The target is a DUF4115 domain-containing protein from Deinococcus.

Target sequence: MTIRFAGQSWVRVTDREGQVLYEGVPPVGSVVKYPPGVSVRAGNAGAVQVRVGGGPEQAMGGAGQVVTRQY

Starting antibody Fv, with VH and VL each numbered sequentially: VH: QVQLVQSGAEVKKPGASVKVSCKASGYTFTTKAINWVRQATGQGLEWMGGMVPLFDFAGYAQKFQGRVTMTTNTAISTAYMELSSLRSEDTAVYYCVRLNYYDGGYGYSASLDPWGQGTLVTVSS VL: QSVLTQPPSASGTPGQRVTISCSGSSSNILSDYVSWYQQLPGTAPKLLIYSNNKRPSGVPDRFSGSKSGTSASLAIGGLQSEDEADYYCAARDKGSSLYTVFGGGTRLTVL

All structures and effects described here are computational predictions, untested by experiment.

## Mutant 1: VL Ser97Gly

VL Ser97Gly leaves predicted affinity essentially unchanged, and the starting design remains the reference. In CDR-L3, the serine rests against target Val25, whereas glycine only grazes Val25 and Gln8. The small serine side chain therefore seems to contribute little.

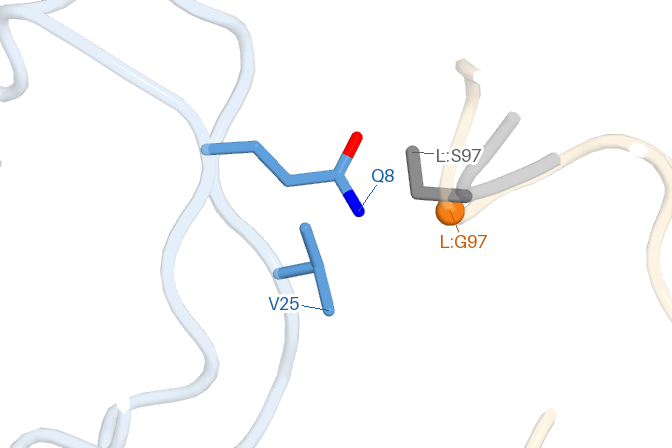
VL Ser97Gly near target Gln8 and Val25, with the old side chain in gray, the new one in orange and target residues in blue. Throughout, dashed lines are the polar contacts of just the one model drawn; a bond that most other predictions lack is treated as absent in the text.

## Mutant 2: VH Gly105Tyr

With VH Gly105Tyr, predicted affinity falls sharply, and the change is discarded. This CDR-H3 glycine lies at the edge of contact with target Arg41, Gly43 and Val66. Tyrosine finds no lasting contact, and neighboring VH Tyr106 loses its packing against target Asn44 and Gly64. Glycine can adopt backbone angles that are costly for other residues, so the loop may need its flexibility or its small size.

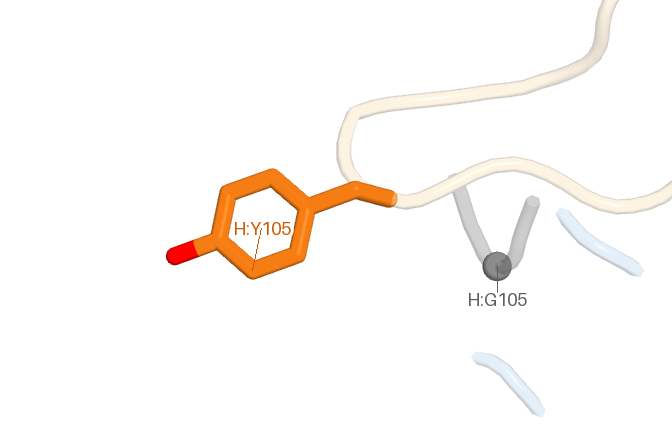
VH Gly105Tyr, with the earlier binder superposed on the new pose and no target residue near enough to draw.

## Mutant 3: VH Pro53Ile

Predicted affinity rises with VH Pro53Ile, which becomes the reference. Neither residue makes a persistent contact with the target, so contacts do not explain the gain. Removing proline's backbone constraint could help CDR-H2 present VH Leu54 and Phe55, which do meet the target, but this is conjecture.

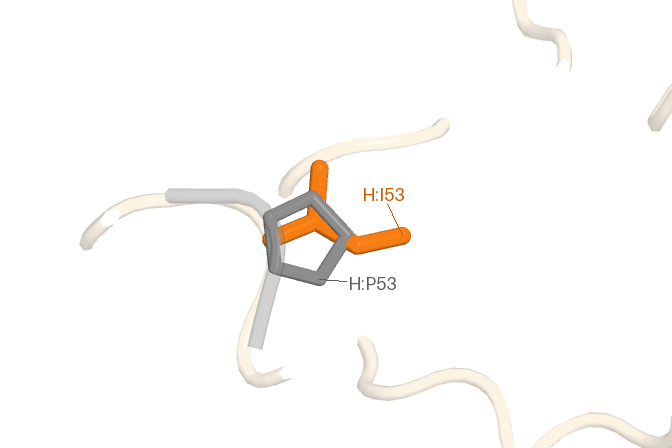
VH Pro53Ile, with no target residue close enough to be shown.

## Mutant 4: VH Lys32Tyr

VH Lys32Tyr causes a large fall in predicted affinity and is not retained here. The CDR-H1 lysine makes only glancing contact with target Glu23, and the mutant cannot be placed reliably on the target. The change removes a positive charge near an acidic residue, but with the pose so uncertain, no particular interaction can be blamed.

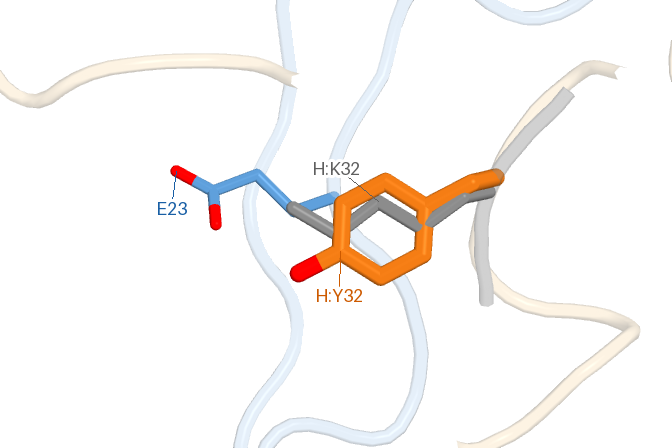
VH Lys32Tyr beside target Glu23, with the mutant superposed on the earlier design's pose.

## Mutant 5: VL Gly95Ser

VL Gly95Ser has no appreciable effect on predicted affinity, so the reference stands. The backbone of this CDR-L3 glycine forms a hydrogen bond with target Gln8, while serine keeps no consistent contact. The bond appears to be dispensable.

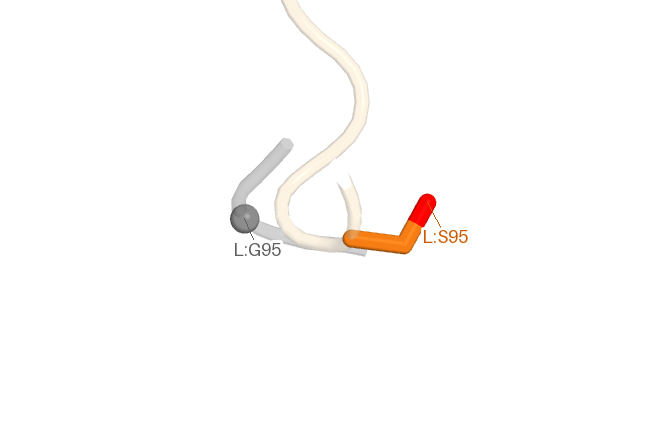
VL Gly95Ser, with no target residue within drawing range.

## Mutant 6: VH Gly105Thr

Predicted affinity falls with VH Gly105Thr, and glycine is kept. Its faint contacts with target Gly43 and Val66 disappear, and new packing between VH Thr31 and target Tyr22 does not make up the deficit. Both a large aromatic residue and a small branched one are thus unfavorable here, which suggests that the loop is best served by having no side chain at this position.

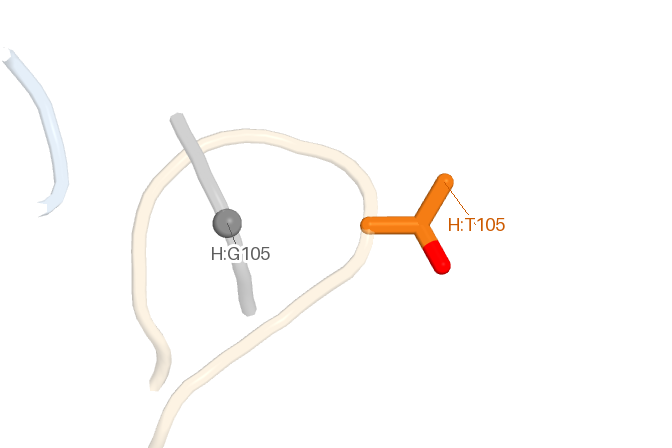
VH Gly105Thr, with the earlier binder overlaid on the new pose and no target residue close enough to draw.

## Mutant 7: VH Phe29Leu/Gly104Asn

The double change VH Phe29Leu/Gly104Asn raises predicted affinity, and both changes enter the reference. Neither position, in CDR-H1 and CDR-H3 respectively, engages the target steadily before or after, and VH Tyr106 even loses its contact with target Gly64. The contacts therefore offer no explanation. An effect on loop shape is plausible, but it cannot be assigned to either change alone.

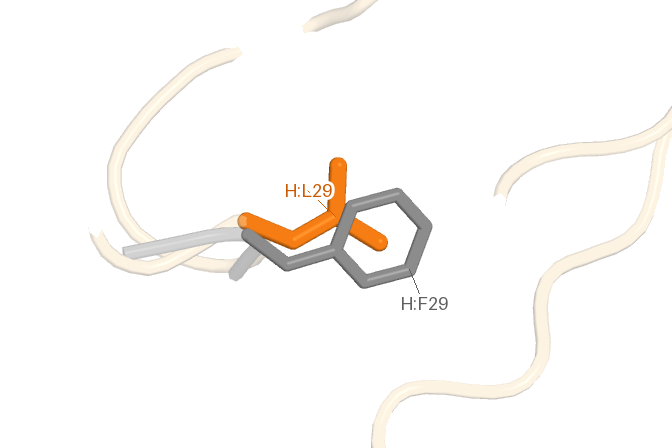
VH Phe29Leu, with no target residue near enough to appear.

## Mutant 8: VL Gly95Ser

On the updated reference, VL Gly95Ser again leaves predicted affinity about level and is not adopted. As before, the backbone hydrogen bond to target Gln8 is lost and serine supplies no replacement. Agreement across two backgrounds strengthens the inference that this bond matters little.

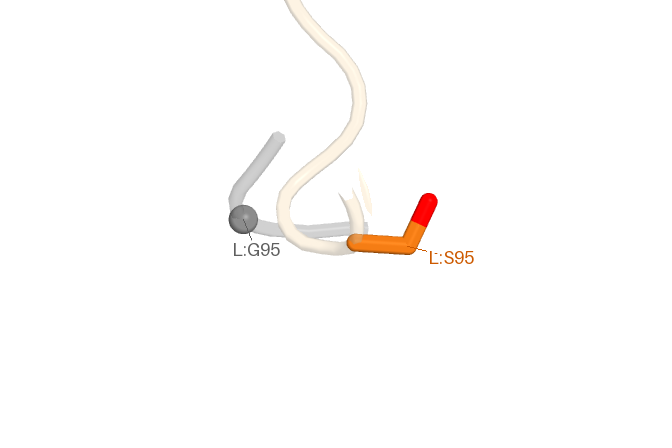
VL Gly95Ser in the updated background, with no target residue close enough to display.

## Mutant 9: VH Thr30Lys/Phe55Asn

For VH Thr30Lys/Phe55Asn, predicted affinity falls steeply, and the pair is rejected. At position 30 in CDR-H1, threonine and lysine both just brush target Tyr22. The larger difference is in CDR-H2, where VH Phe55 lies against a mostly hydrophobic patch formed by target Phe5, Tyr22, Pro26, Pro27, Ser30 and Val32. Asparagine retains only the contact with Pro27.

An aromatic ring can cover such a surface and shield it from water, which a short polar amide does poorly. Loss of the ring is the likely main cause, although a contribution from the lysine cannot be excluded.

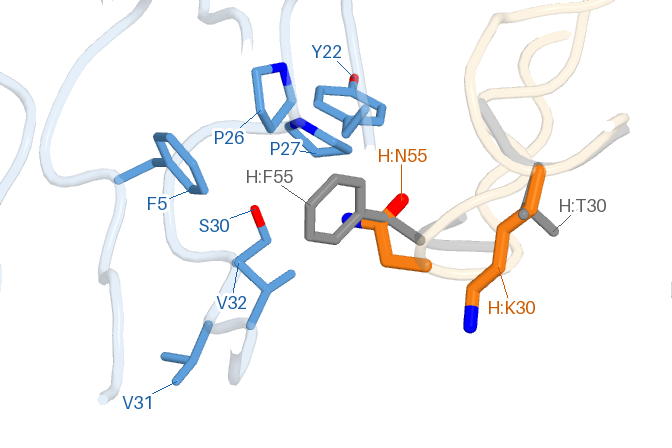
VH Thr30Lys/Phe55Asn with target Phe5, Tyr22, Pro26, Pro27, Ser30, Val31 and Val32.

## Mutant 10: VH Lys32Tyr

When VH Lys32Tyr is made on the current reference, predicted affinity rises, and the change is carried forward. Where lysine only skims target Glu23, tyrosine lies against it and forms a hydrogen bond. Adjacent VH Thr31 also gains packing with target Val20 and Tyr22. Tyrosine combines a broad ring with a hydrogen-bonding hydroxyl, which may suit a glutamate with both a nonpolar stem and a charged tip.

The same change is strongly unfavorable in mutant 4, which differs only in lacking VH Phe29Leu/Gly104Asn. That pair may prepare the loops to accommodate tyrosine, although the uncertain pose of mutant 4 makes this reading tentative.

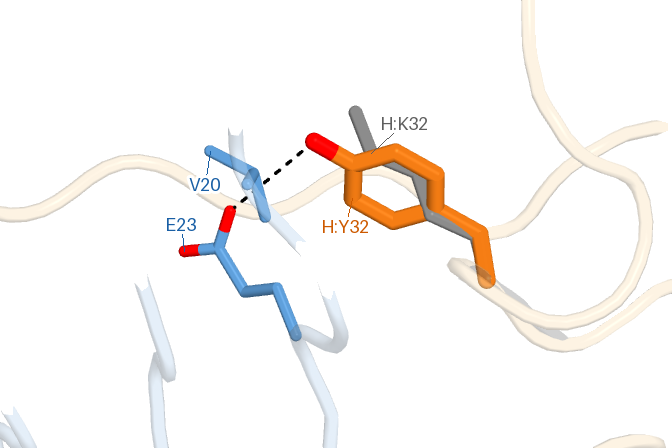
VH Lys32Tyr with target Val20 and Glu23.

## Mutant 11: VH Phe57Trp

Predicted affinity holds roughly steady with VH Phe57Trp, and the reference keeps phenylalanine. Both CDR-H2 residues sit against target Pro27. Proline rings pair well with aromatic faces, and the larger indole reaches no further partner, so the smaller ring seems sufficient.

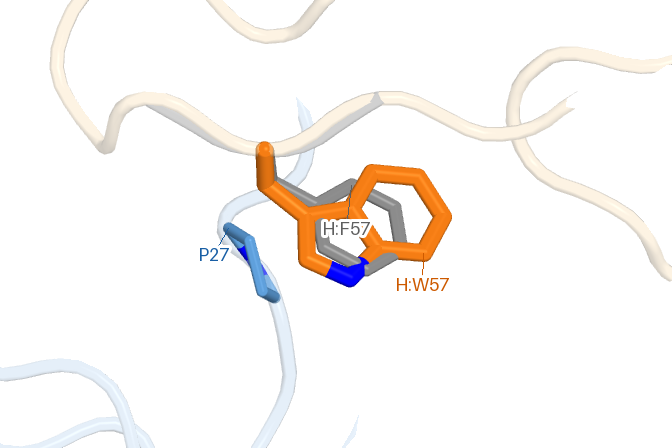
VH Phe57Trp next to target Pro27.

## Mutant 12: VH Tyr32Ser/Tyr108Asp

A large fall in predicted affinity follows VH Tyr32Ser/Tyr108Asp, and neither change is kept. In the reference, VH Tyr32 engages target Glu23, while VH Tyr108 in CDR-H3 leans on target Trp10. The mutant yields no dependable model of the complex, so its contacts are unknown. Serine is probably too short to stand in for tyrosine, and a charged aspartate is a poor partner for an indole face, but their effects cannot be separated.

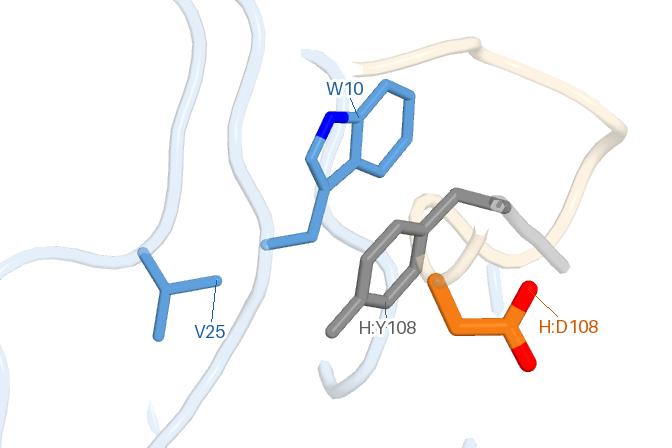
VH Tyr108Asp near target Trp10 and Val25, with the mutant overlaid on the earlier design's pose.

## Mutant 13: VH Thr31Ser/Tyr32Ala

VH Thr31Ser/Tyr32Ala lowers predicted affinity greatly and is set aside. Serine preserves the backbone-to-backbone hydrogen bond between VH position 31 and target Glu23 but, lacking threonine's methyl group, no longer packs with target Val20 and Tyr22. Alanine gives up the tyrosine's hydrogen bond and scarcely reaches Glu23. VH Tyr101 gains contact with target Val25, which does not compensate. The backbone bond alone thus appears insufficient, and one or both CDR-H1 side chains seem necessary to support it.

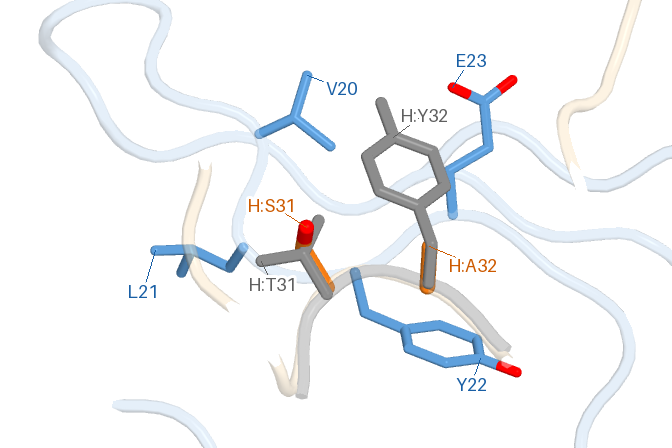
VH Thr31Ser/Tyr32Ala alongside target Val20, Leu21, Tyr22 and Glu23.

## Mutant 14: VH Thr31Glu/Val52Thr

With VH Thr31Glu/Val52Thr, predicted affinity falls markedly, leaving the reference in place. VH Thr31 normally contacts target Val20, Tyr22 and the Glu23 backbone, and VH Val52 in CDR-H2 nestles against target Tyr22 and Pro27. The mutant's position on the target is too uncertain to interpret. Glutamate could be repelled by target Glu23, and threonine puts a hydroxyl where valine offers a nonpolar methyl group. Either or both may be responsible.

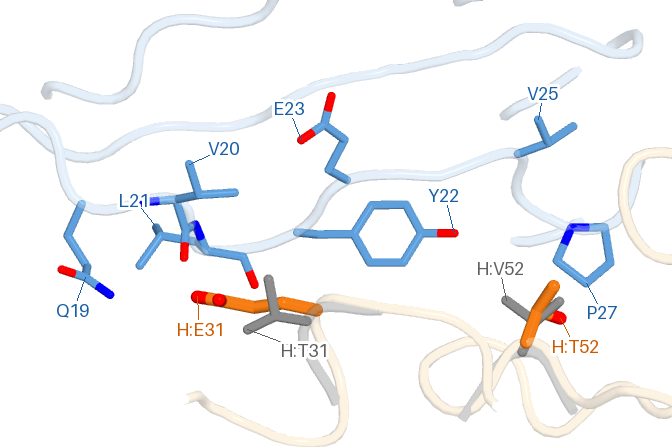
VH Thr31Glu/Val52Thr superposed on the earlier design's pose, with target residues including Val20, Tyr22, Glu23 and Pro27.

## Mutant 15: VH Tyr32Gln/Tyr106Phe

Predicted affinity falls for VH Tyr32Gln/Tyr106Phe, so the reference is unchanged. Glutamine maintains both the packing and the hydrogen bond with target Glu23, but VH Thr31 loses its contact with target Tyr22. In CDR-H3, phenylalanine lacks the marginal contact that VH Tyr106 makes with target Val66.

The fall is smaller than in the double mutants with serine or alanine at VH position 32, consistent with some value in engaging Glu23. The tyrosine ring may also help to seat VH Thr31, though the change at position 106 could account for the loss.

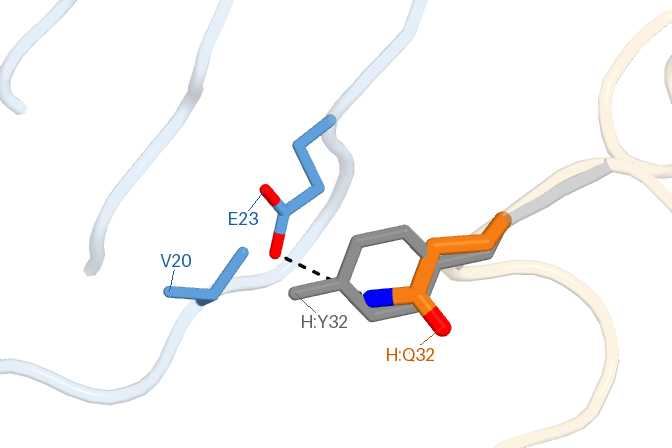
VH Tyr32Gln with target Val20 and Glu23.

## The final design and the requirements of the target

The best design is mutant 10, which carries VH Phe29Leu/Lys32Tyr/Pro53Ile/Gly104Asn and an unaltered VL. Its predicted affinity is far above that of the starting design, and its interface is modelled with confidence.

Final sequence: VH: QVQLVQSGAEVKKPGASVKVSCKASGYTLTTYAINWVRQATGQGLEWMGGMVILFDFAGYAQKFQGRVTMTTNTAISTAYMELSSLRSEDTAVYYCVRLNYYDNGYGYSASLDPWGQGTLVTVSS VL: QSVLTQPPSASGTPGQRVTISCSGSSSNILSDYVSWYQQLPGTAPKLLIYSNNKRPSGVPDRFSGSKSGTSASLAIGGLQSEDEADYYCAARDKGSSLYTVFGGGTRLTVL

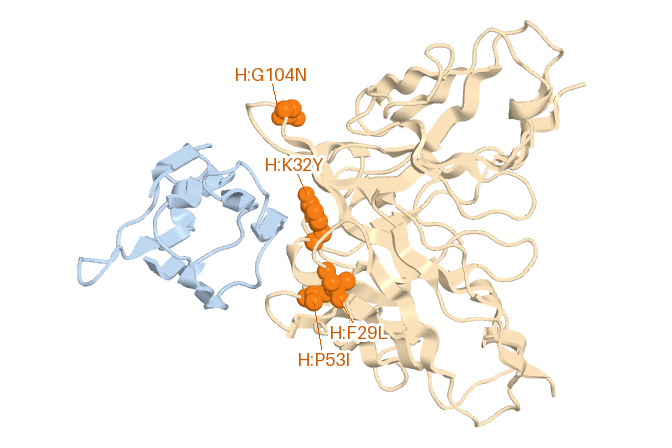
The final complex, with the target in pale blue, the binder in pale orange and side chains that differ from the start as orange spheres.

The predictions favor an interface carried mainly by VH. In CDR-H2, they favor an aromatic ring at position 55 to cover the target's hydrophobic patch around Phe5, Tyr22, Pro26, Pro27 and Val32. Nonpolar VH Val52 and Leu54 flank it, and either phenylalanine or tryptophan serves at position 57. In CDR-H1, they favor Thr31 and Tyr32, which combine packing with hydrogen bonds along target Val20 to Glu23. The benefit of that tyrosine appears only with VH Leu29 and Asn104 present; these two together, like VH Ile53, help without steady target contact.

In CDR-H3, the favored design keeps Tyr101 and Tyr108 against target Trp10, and Gly105, whose backbone forms a hydrogen bond with target Arg41. VH Asp103 forms salt bridges with target Arg12 and Arg41, although neither it nor Tyr101 is tested by a change. VL positions 95 and 97 tolerate exchanges between glycine and serine.

The predictions most directly disfavor a side chain at VH position 105. From paired changes, and so less certainly, they also disfavor small or acidic replacements for VH Thr31, short side chains at VH position 32, and polar or charged residues at VH positions 52, 55 and 108, where the target presents mainly nonpolar surface.